# Nanobody design against Csm2

The target is the CRISPR system Cms protein Csm2 from Enterococcus italicus.

Target sequence: MELAKTKTGEMIDLNFARKVVEENKRVKDNRGRQEIVLFNGLTTSKLRNLLELINHVYTKVYNSDDTTLSEDVRDELEYLKVKFAYESGREPAVRTFIEKTYVDKLVDVVLKKNTKKIFLDYCKYFEALVAYAKFYRMGD

Starting nanobody, numbered sequentially: EVQLVESGGGLVQPGRSLTLSCAASGFTGSNALSGWYRQAPGKQRELVAAIFYAVTTTADSVKGRFTISRDNAKNSIYLQMNSLRPEDTALYYCAAVNLRGLEDYWGQGTQVTVSS

Folding the sequences together gives this model.
Amino acid sequence: MELAKTKTGEMIDLNFARKVVEENKRVKDNRGRQEIVLFNGLTTSKLRNLLELINHVYTKVYNSDDTTLSEDVRDELEYLKVKFAYESGREPAVRTFIEKTYVDKLVDVVLKKNTKKIFLDYCKYFEALVAYAKFYRMGD
Amino acid sequence: EVQLVESGGGLVQPGRSLTLSCAASGFTGSNALSGWYRQAPGKQRELVAAIFYAVTTTADSVKGRFTISRDNAKNSIYLQMNSLRPEDTALYYCAAVNLRGLEDYWGQGTQVTVSS
């Protein structure tokens, strides 16, 4: 998986997905019970909503034999950036998530490289973020 | 339907080793994020280790002693527990997340008791 590097040169990969979720995890004491808070209050419902934004495009690309992205797929990716901006404006926790994980900026990387492989790697990265966020809260 | 079945728990002396296994069914076509939680009497369930593809997580309390691994051909994950201590005594649960629906799954648990 070779999506992009951060400003400090760190590769954005599955290990980065683990690290960024862990770095944005805090333990809150609720009446003696320890609870996990992610990205300043990001809920599982919000994570599911963000994941749904790419699921329609994922199915089209996954089932395609093409090694590049169709115009329809590229148009949907441009609109995905608009949807991310909308959600960031509505919800501070979503804004924190998007800013810390680069999921909006990575859409530009996918569009520039224009390959099925890079898009599927982006989806895998996004799924990793959601999976870690869910898994780390299973103990609650 | 996903099912997780743990095995390998038991009574062992301090300093000994034990290997837990978790066999999964129903994970068609996915590399689910899976791992182990444990719950000692009177305590909350706590993360022990996790694996997603080749990326692993290990709780600080067991780092260097426990190792998680996956065998995709057998659809199983393993927890190698070395240098066991009495404080590792707990009910150990296999856990997994299905990415498609954000569903979580638990095994029934396997007891590990570390005692003289």

Every structure here is a computed model, and every binding outcome is a prediction rather than a measurement.

## Step 1

What does Ser34Ile + Tyr53Phe + Leu102Gly, one replacement in each binder CDR, do?

Result: Predicted affinity is about the same, so the start remains the running best. Phe53 keeps tyrosine's contacts with target Leu14 and Lys124, suggesting the hydroxyl is dispensable. Gly102 gives up packing against target Arg48 and Val130, perhaps offset by new hydrogen bonds elsewhere.

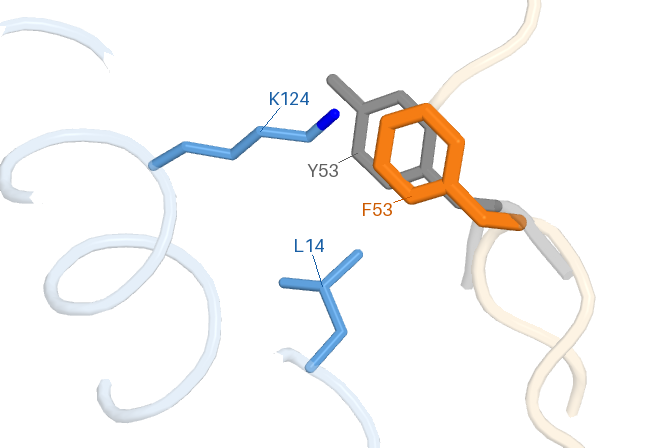
Tyr53Phe beside target Leu14 and Lys124, with the old side chain gray, the new orange and target residues blue. The close-ups each come from a single predicted structure, whose polar contacts are dashed; a bond that most other predictions lack is treated as absent in the text.

## Step 2

How does Ser30Lys + Thr58Tyr + Leu102Gln + Asp104Gly fare?

Result: The set is predicted to be harmless but is not kept. In CDR3, Gln102 retains leucine's contacts and adds target Leu51, while Gly104 largely lets go of target Lys134 and Met138. These effects may cancel. Binder positions 30 and 58 make no lasting contact.

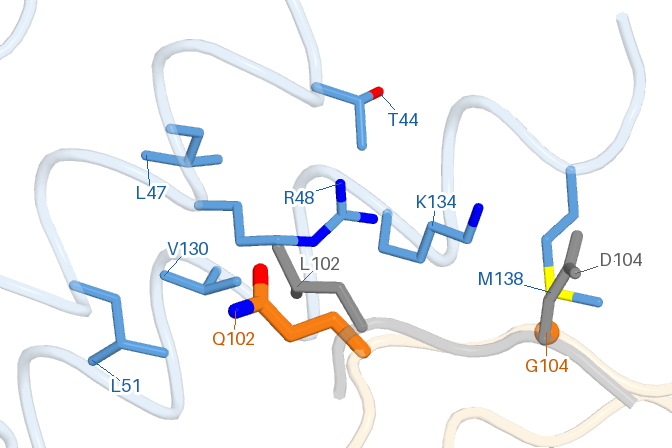
Leu102Gln + Asp104Gly near target Arg48, Leu51, Lys134 and Met138.

## Step 3

What follows from Thr28Leu + Phe52Leu + Leu102Gln?

Result: Predicted affinity is higher, and this becomes the running best. Gln102 trades packing against target Arg48 for Leu51, and its backbone hydrogen-bonds to target Lys134. In CDR2, Leu52 preserves phenylalanine's contacts with target Ala128 and Tyr132; binder Leu28 lies off the interface. Gln102 also appears in the neutral step 2, so it cannot take sole credit.

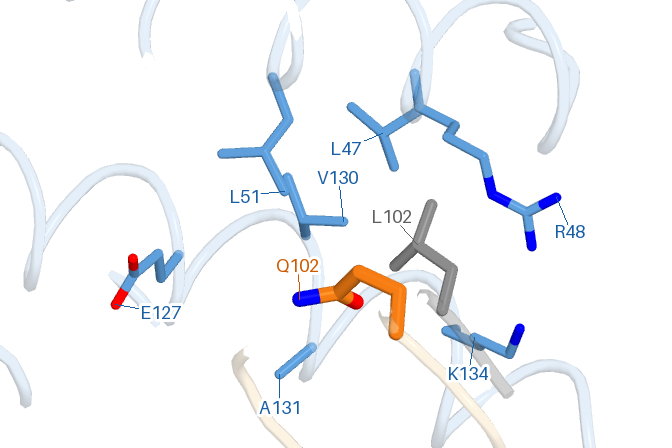
Leu102Gln among target Leu51, Val130 and Lys134.

## Step 4

How does Thr56Asp + Ala95Val + Arg100Ile + Glu103Gln compare with the running best?

Result: Affinity is expected to stay similar, and the running best stands. In CDR3, Ile100 loses arginine's salt bridge to target Glu127 and hydrogen bond to target Asn55, while Val95 still meets target Phe135 and Met138. The lost bonds may be worth little, or be balanced by new ones elsewhere.

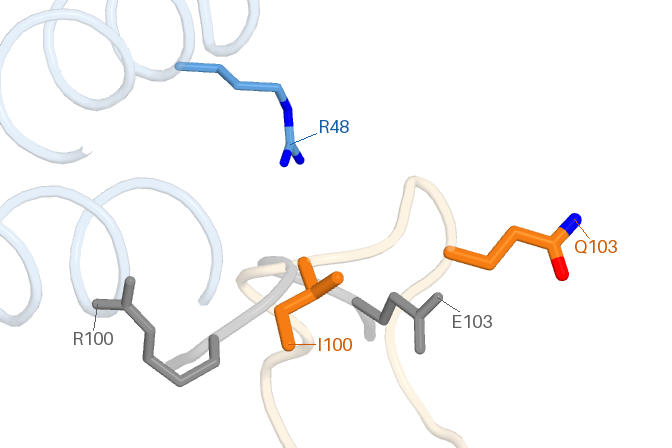
Arg100Ile + Glu103Gln near target Arg48, with the old binder overlaid on the new pose.

## Step 5

What happens with Leu33Glu + Ala96Ile?

Result: A large predicted loss rules the pair out. Leu33 in CDR1 normally rests against target Ala131, Tyr132 and Phe135, a hydrophobic patch where burying a carboxylate is probably costly. Ile96 might also crowd the base of CDR3. The model cannot place this binder reliably, so both explanations are tentative.

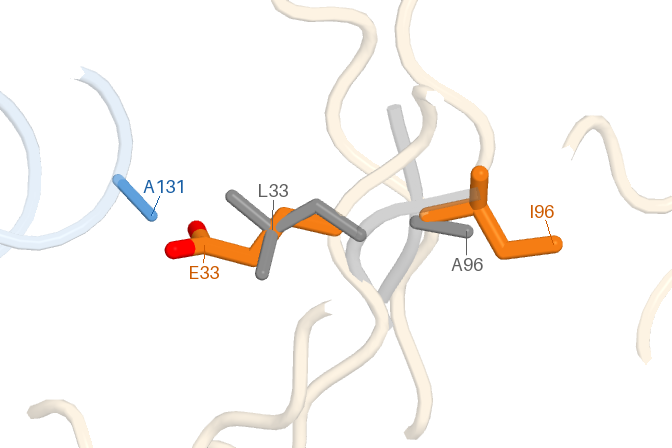
Leu33Glu + Ala96Ile near target Ala131, with the old binder overlaid on the new pose.

## Step 6

What is the effect of Tyr53Trp + Val97Ile + Gln102Asp?

Result: It is expected to reduce affinity sharply and is discarded. Asp102 forms salt bridges with target Arg48 and Lys134 but loses packing against Leu51 and Val130; the ion pairs may not repay that loss. Nearby, binder Ile97 exchanges target Ala131 for Met138, while Trp53 keeps tyrosine's partners.

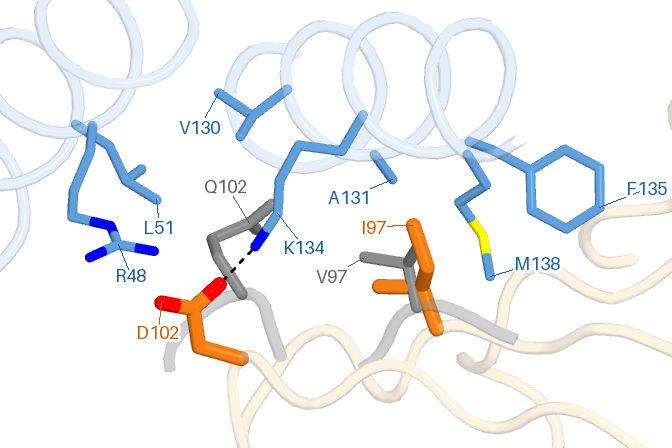
Val97Ile + Gln102Asp with target Arg48, Lys134 and Met138.

## Step 7

Where does Tyr53Asp + Thr56Leu + Glu103Asp + Asp104Gly lead?

Result: The set is predicted to stabilize the complex, and all four carry forward. Asp53 in CDR2 stays against target Leu14 and turns packing with target Lys124 into a salt bridge, a plausible but unisolated source of the gain. Binder Leu56, Asp103 and Gly104 only graze the surface, while Leu99 picks up target Lys124 and Ala131.

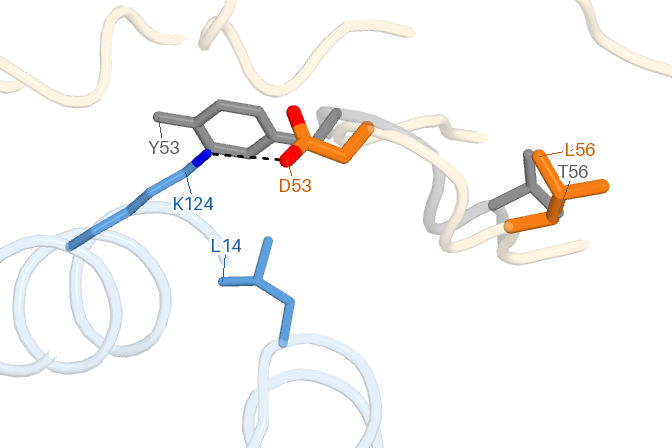
Tyr53Asp + Thr56Leu with target Leu14 and Lys124.

## Step 8

What comes of Ser34Ile + Gly35Tyr + Val55Tyr + Tyr105Lys?

Result: Predicted affinity is far lower, so none is kept. Tyr35 in CDR1 puts a ring against target Phe135 and Met138 where glycine has no side chain. The binder shifts, and its Leu33 and framework Tyr37 lose their hold on target Phe135, suggesting there is no room for that bulk. Tyr55 leaves target Asn15 and Arg18 and bonds to the Met1 backbone.

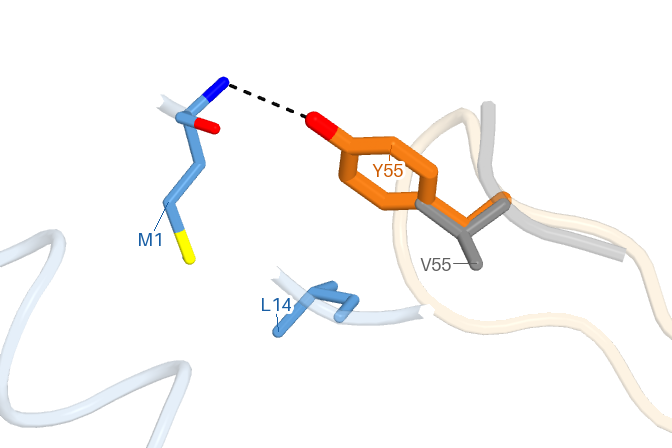
Val55Tyr near target Met1 and Leu14, with the old binder overlaid on the new pose.

## Step 9

How does Ala54Ser + Gly101Thr, in CDR2 and CDR3, fare?

Result: A slight predicted gain makes this the running best. Neither position touches the target consistently, before or after, so the contacts do not explain it.

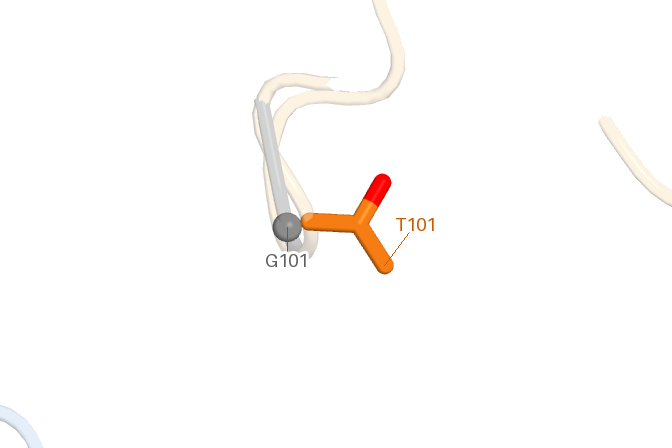
Gly101Thr, with no target residue near enough to draw.

## Step 10

What does Gly35Trp + Val55His + Val97Trp + Gln102Arg do?

Result: It is predicted to destabilize the complex greatly and is dropped. Both tryptophans press against target Ala131, while Arg102 makes salt bridges with target Glu52 and Glu127. The binder moves, His55 reaching target Met1 and Leu33 leaving target Ala131 and Phe135. As in step 8, central bulk probably displaces the original fit.

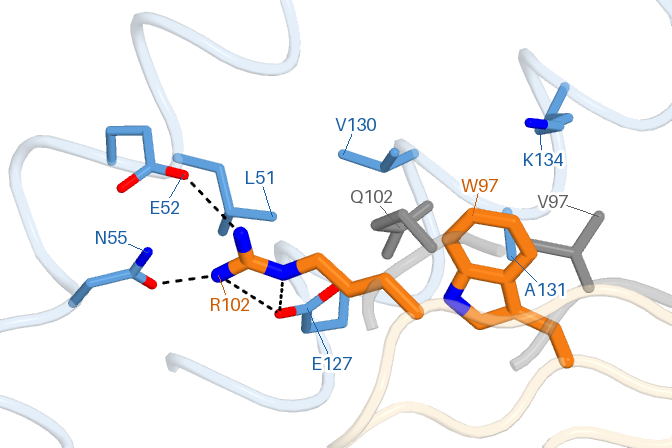
Gln102Arg + Val97Trp with target Glu52, Glu127, Ala131 and Lys134.

## Step 11

What follows from Val55Tyr + Thr57Ser + Arg100Tyr?

Result: Predicted affinity hardly moves, and the running best stays. Ser57 loses threonine's hydrogen bond to target Tyr136, and Tyr100 contacts target Glu127 without a salt bridge. Binder Asp53 loses its bridge too, so these polar links seem nonessential. Tyr55 keeps target Leu14 and Asn15; its tolerance here suggests other replacements drive the loss in step 8.

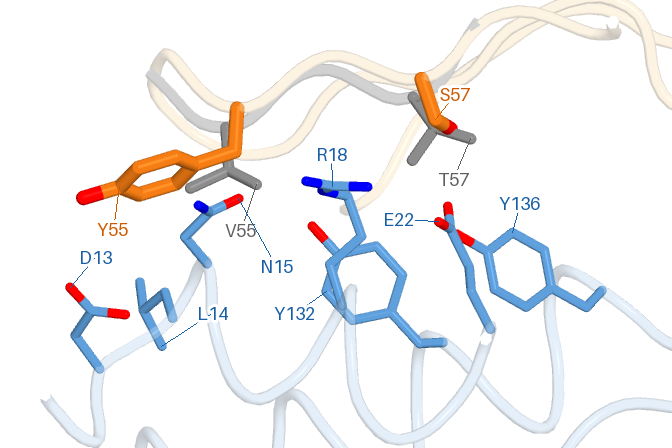
Val55Tyr + Thr57Ser near target Leu14, Asn15, Arg18 and Tyr136.

## Step 12

How does Asp53Ala + Val97Ile + Gln102Met compare?

Result: The combination is predicted to be harmful and is set aside. Ala53 cannot pair with target Lys124. Met102 preserves glutamine's packing but lacks its side-chain hydrogen bonds to the backbone of target Glu127 and Ala131. Ile97 adds target Met138, yet its extra size, like either polar loss, could be responsible.

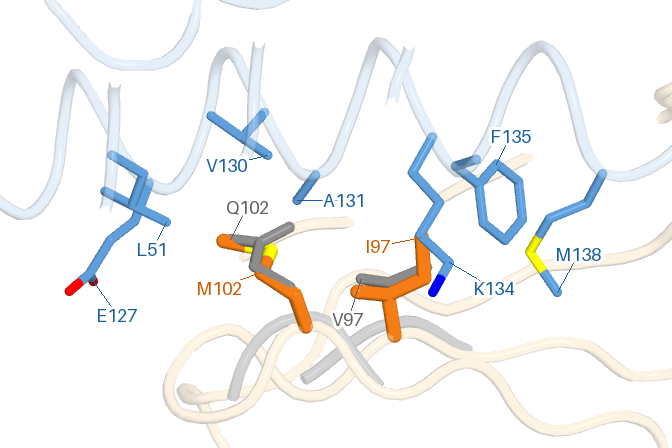
Gln102Met + Val97Ile among target Leu51, Glu127, Ala131 and Met138.

## Step 13

What happens with Ser34Ala + Asn98Val?

Result: The pair is predicted to be neutral and is not adopted. Ala34 in CDR1 merely brushes target Phe135, as serine does, and position 98 in CDR3 has no stable partner. Neither appears to contribute much directly.

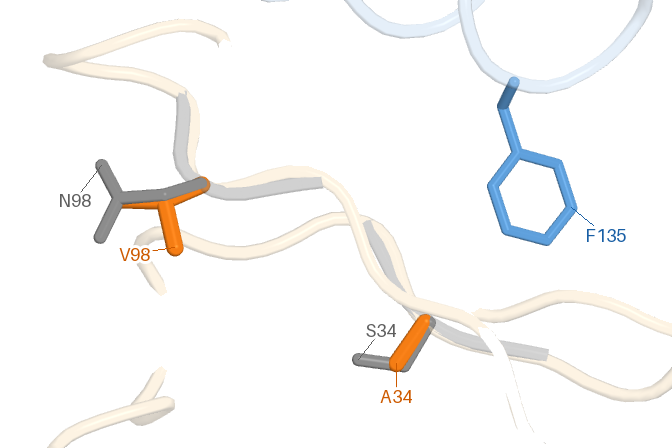
Ser34Ala + Asn98Val with target Phe135.

## Step 14

What is the effect of Leu33Met + Val55Tyr + Ala96Met + Gly104Asp?

Result: Predicted affinity is lower, leaving the running best in place. Met33 keeps leucine's partners and Asp104 gains a salt bridge to target Lys134, but Tyr55 loses target Arg18, and binder Tyr37 loses a hydrogen bond to the target Tyr136 backbone. The methionines may disturb the central fit, though no cause is isolated.

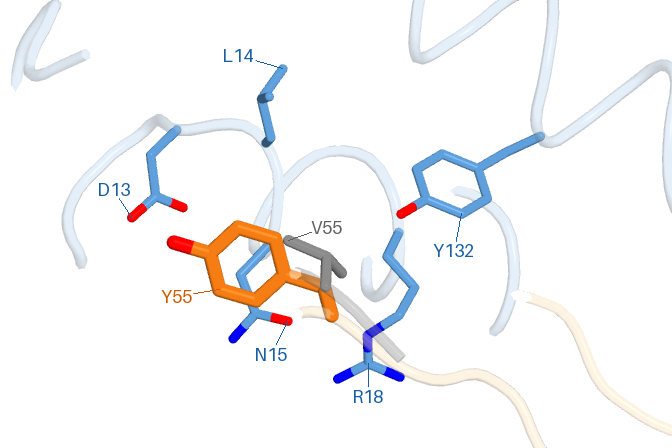
Val55Tyr beside target Leu14, Asn15 and Arg18.

## Step 15

Where does Thr57Lys + Ala96Glu + Val97Tyr lead?

Result: It brings a large predicted loss and is not kept. Lys57 abandons target Tyr136 for a salt bridge with target Glu22, close to the target's similarly charged Arg18. Tyr97 loses target Phe135, and Glu96 adds a charge with no target partner. Repulsion and crowding may both contribute.

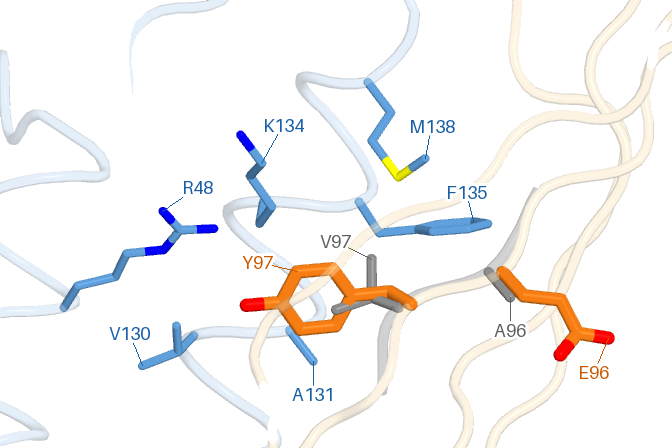
Val97Tyr + Ala96Glu near target Ala131, Lys134, Phe135 and Met138.

## What this target wants

The best design overall comes from step 9, with predicted affinity far above the start. It carries Thr28Leu + Phe52Leu + Tyr53Asp + Ala54Ser + Thr56Leu + Gly101Thr + Leu102Gln + Glu103Asp + Asp104Gly.

Final sequence: EVQLVESGGGLVQPGRSLTLSCAASGFLGSNALSGWYRQAPGKQRELVAAILDSVLTTADSVKGRFTISRDNAKNSIYLQMNSLRPEDTALYYCAAVNLRTQDGYWGQGTQVTVSS

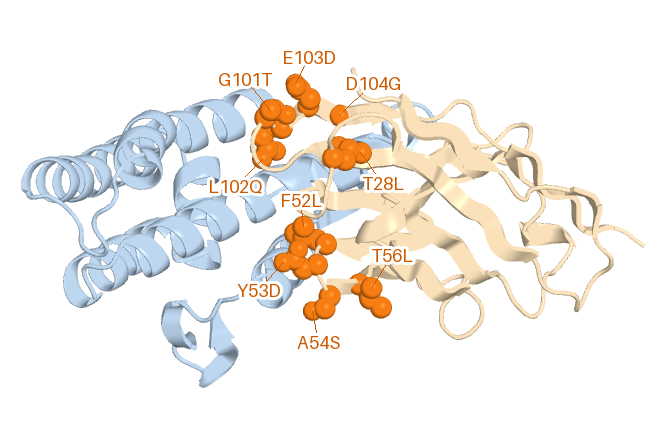
The final complex, with target pale blue, binder pale orange and replaced side chains as orange spheres.

The predictions favor a snug hydrophobic fit around the target helix bearing Ala131, Tyr132, Phe135 and Met138. Binder Leu33 and Val97 supply it, alongside framework Tyr37, Leu47 and Trp106, which are never replaced. Around this center they favor aspartate at binder position 53, facing target Lys124, and glutamine at 102, which both packs and hydrogen-bonds. Binder positions 55 and 100 tolerate some variation.

They disfavor charge at binder position 33, aromatic bulk at 35, larger side chains at 96 or 97, and either charge at 102, although each warning rests on combined replacements. New salt bridges appear to be poor compensation for disturbing the central packing.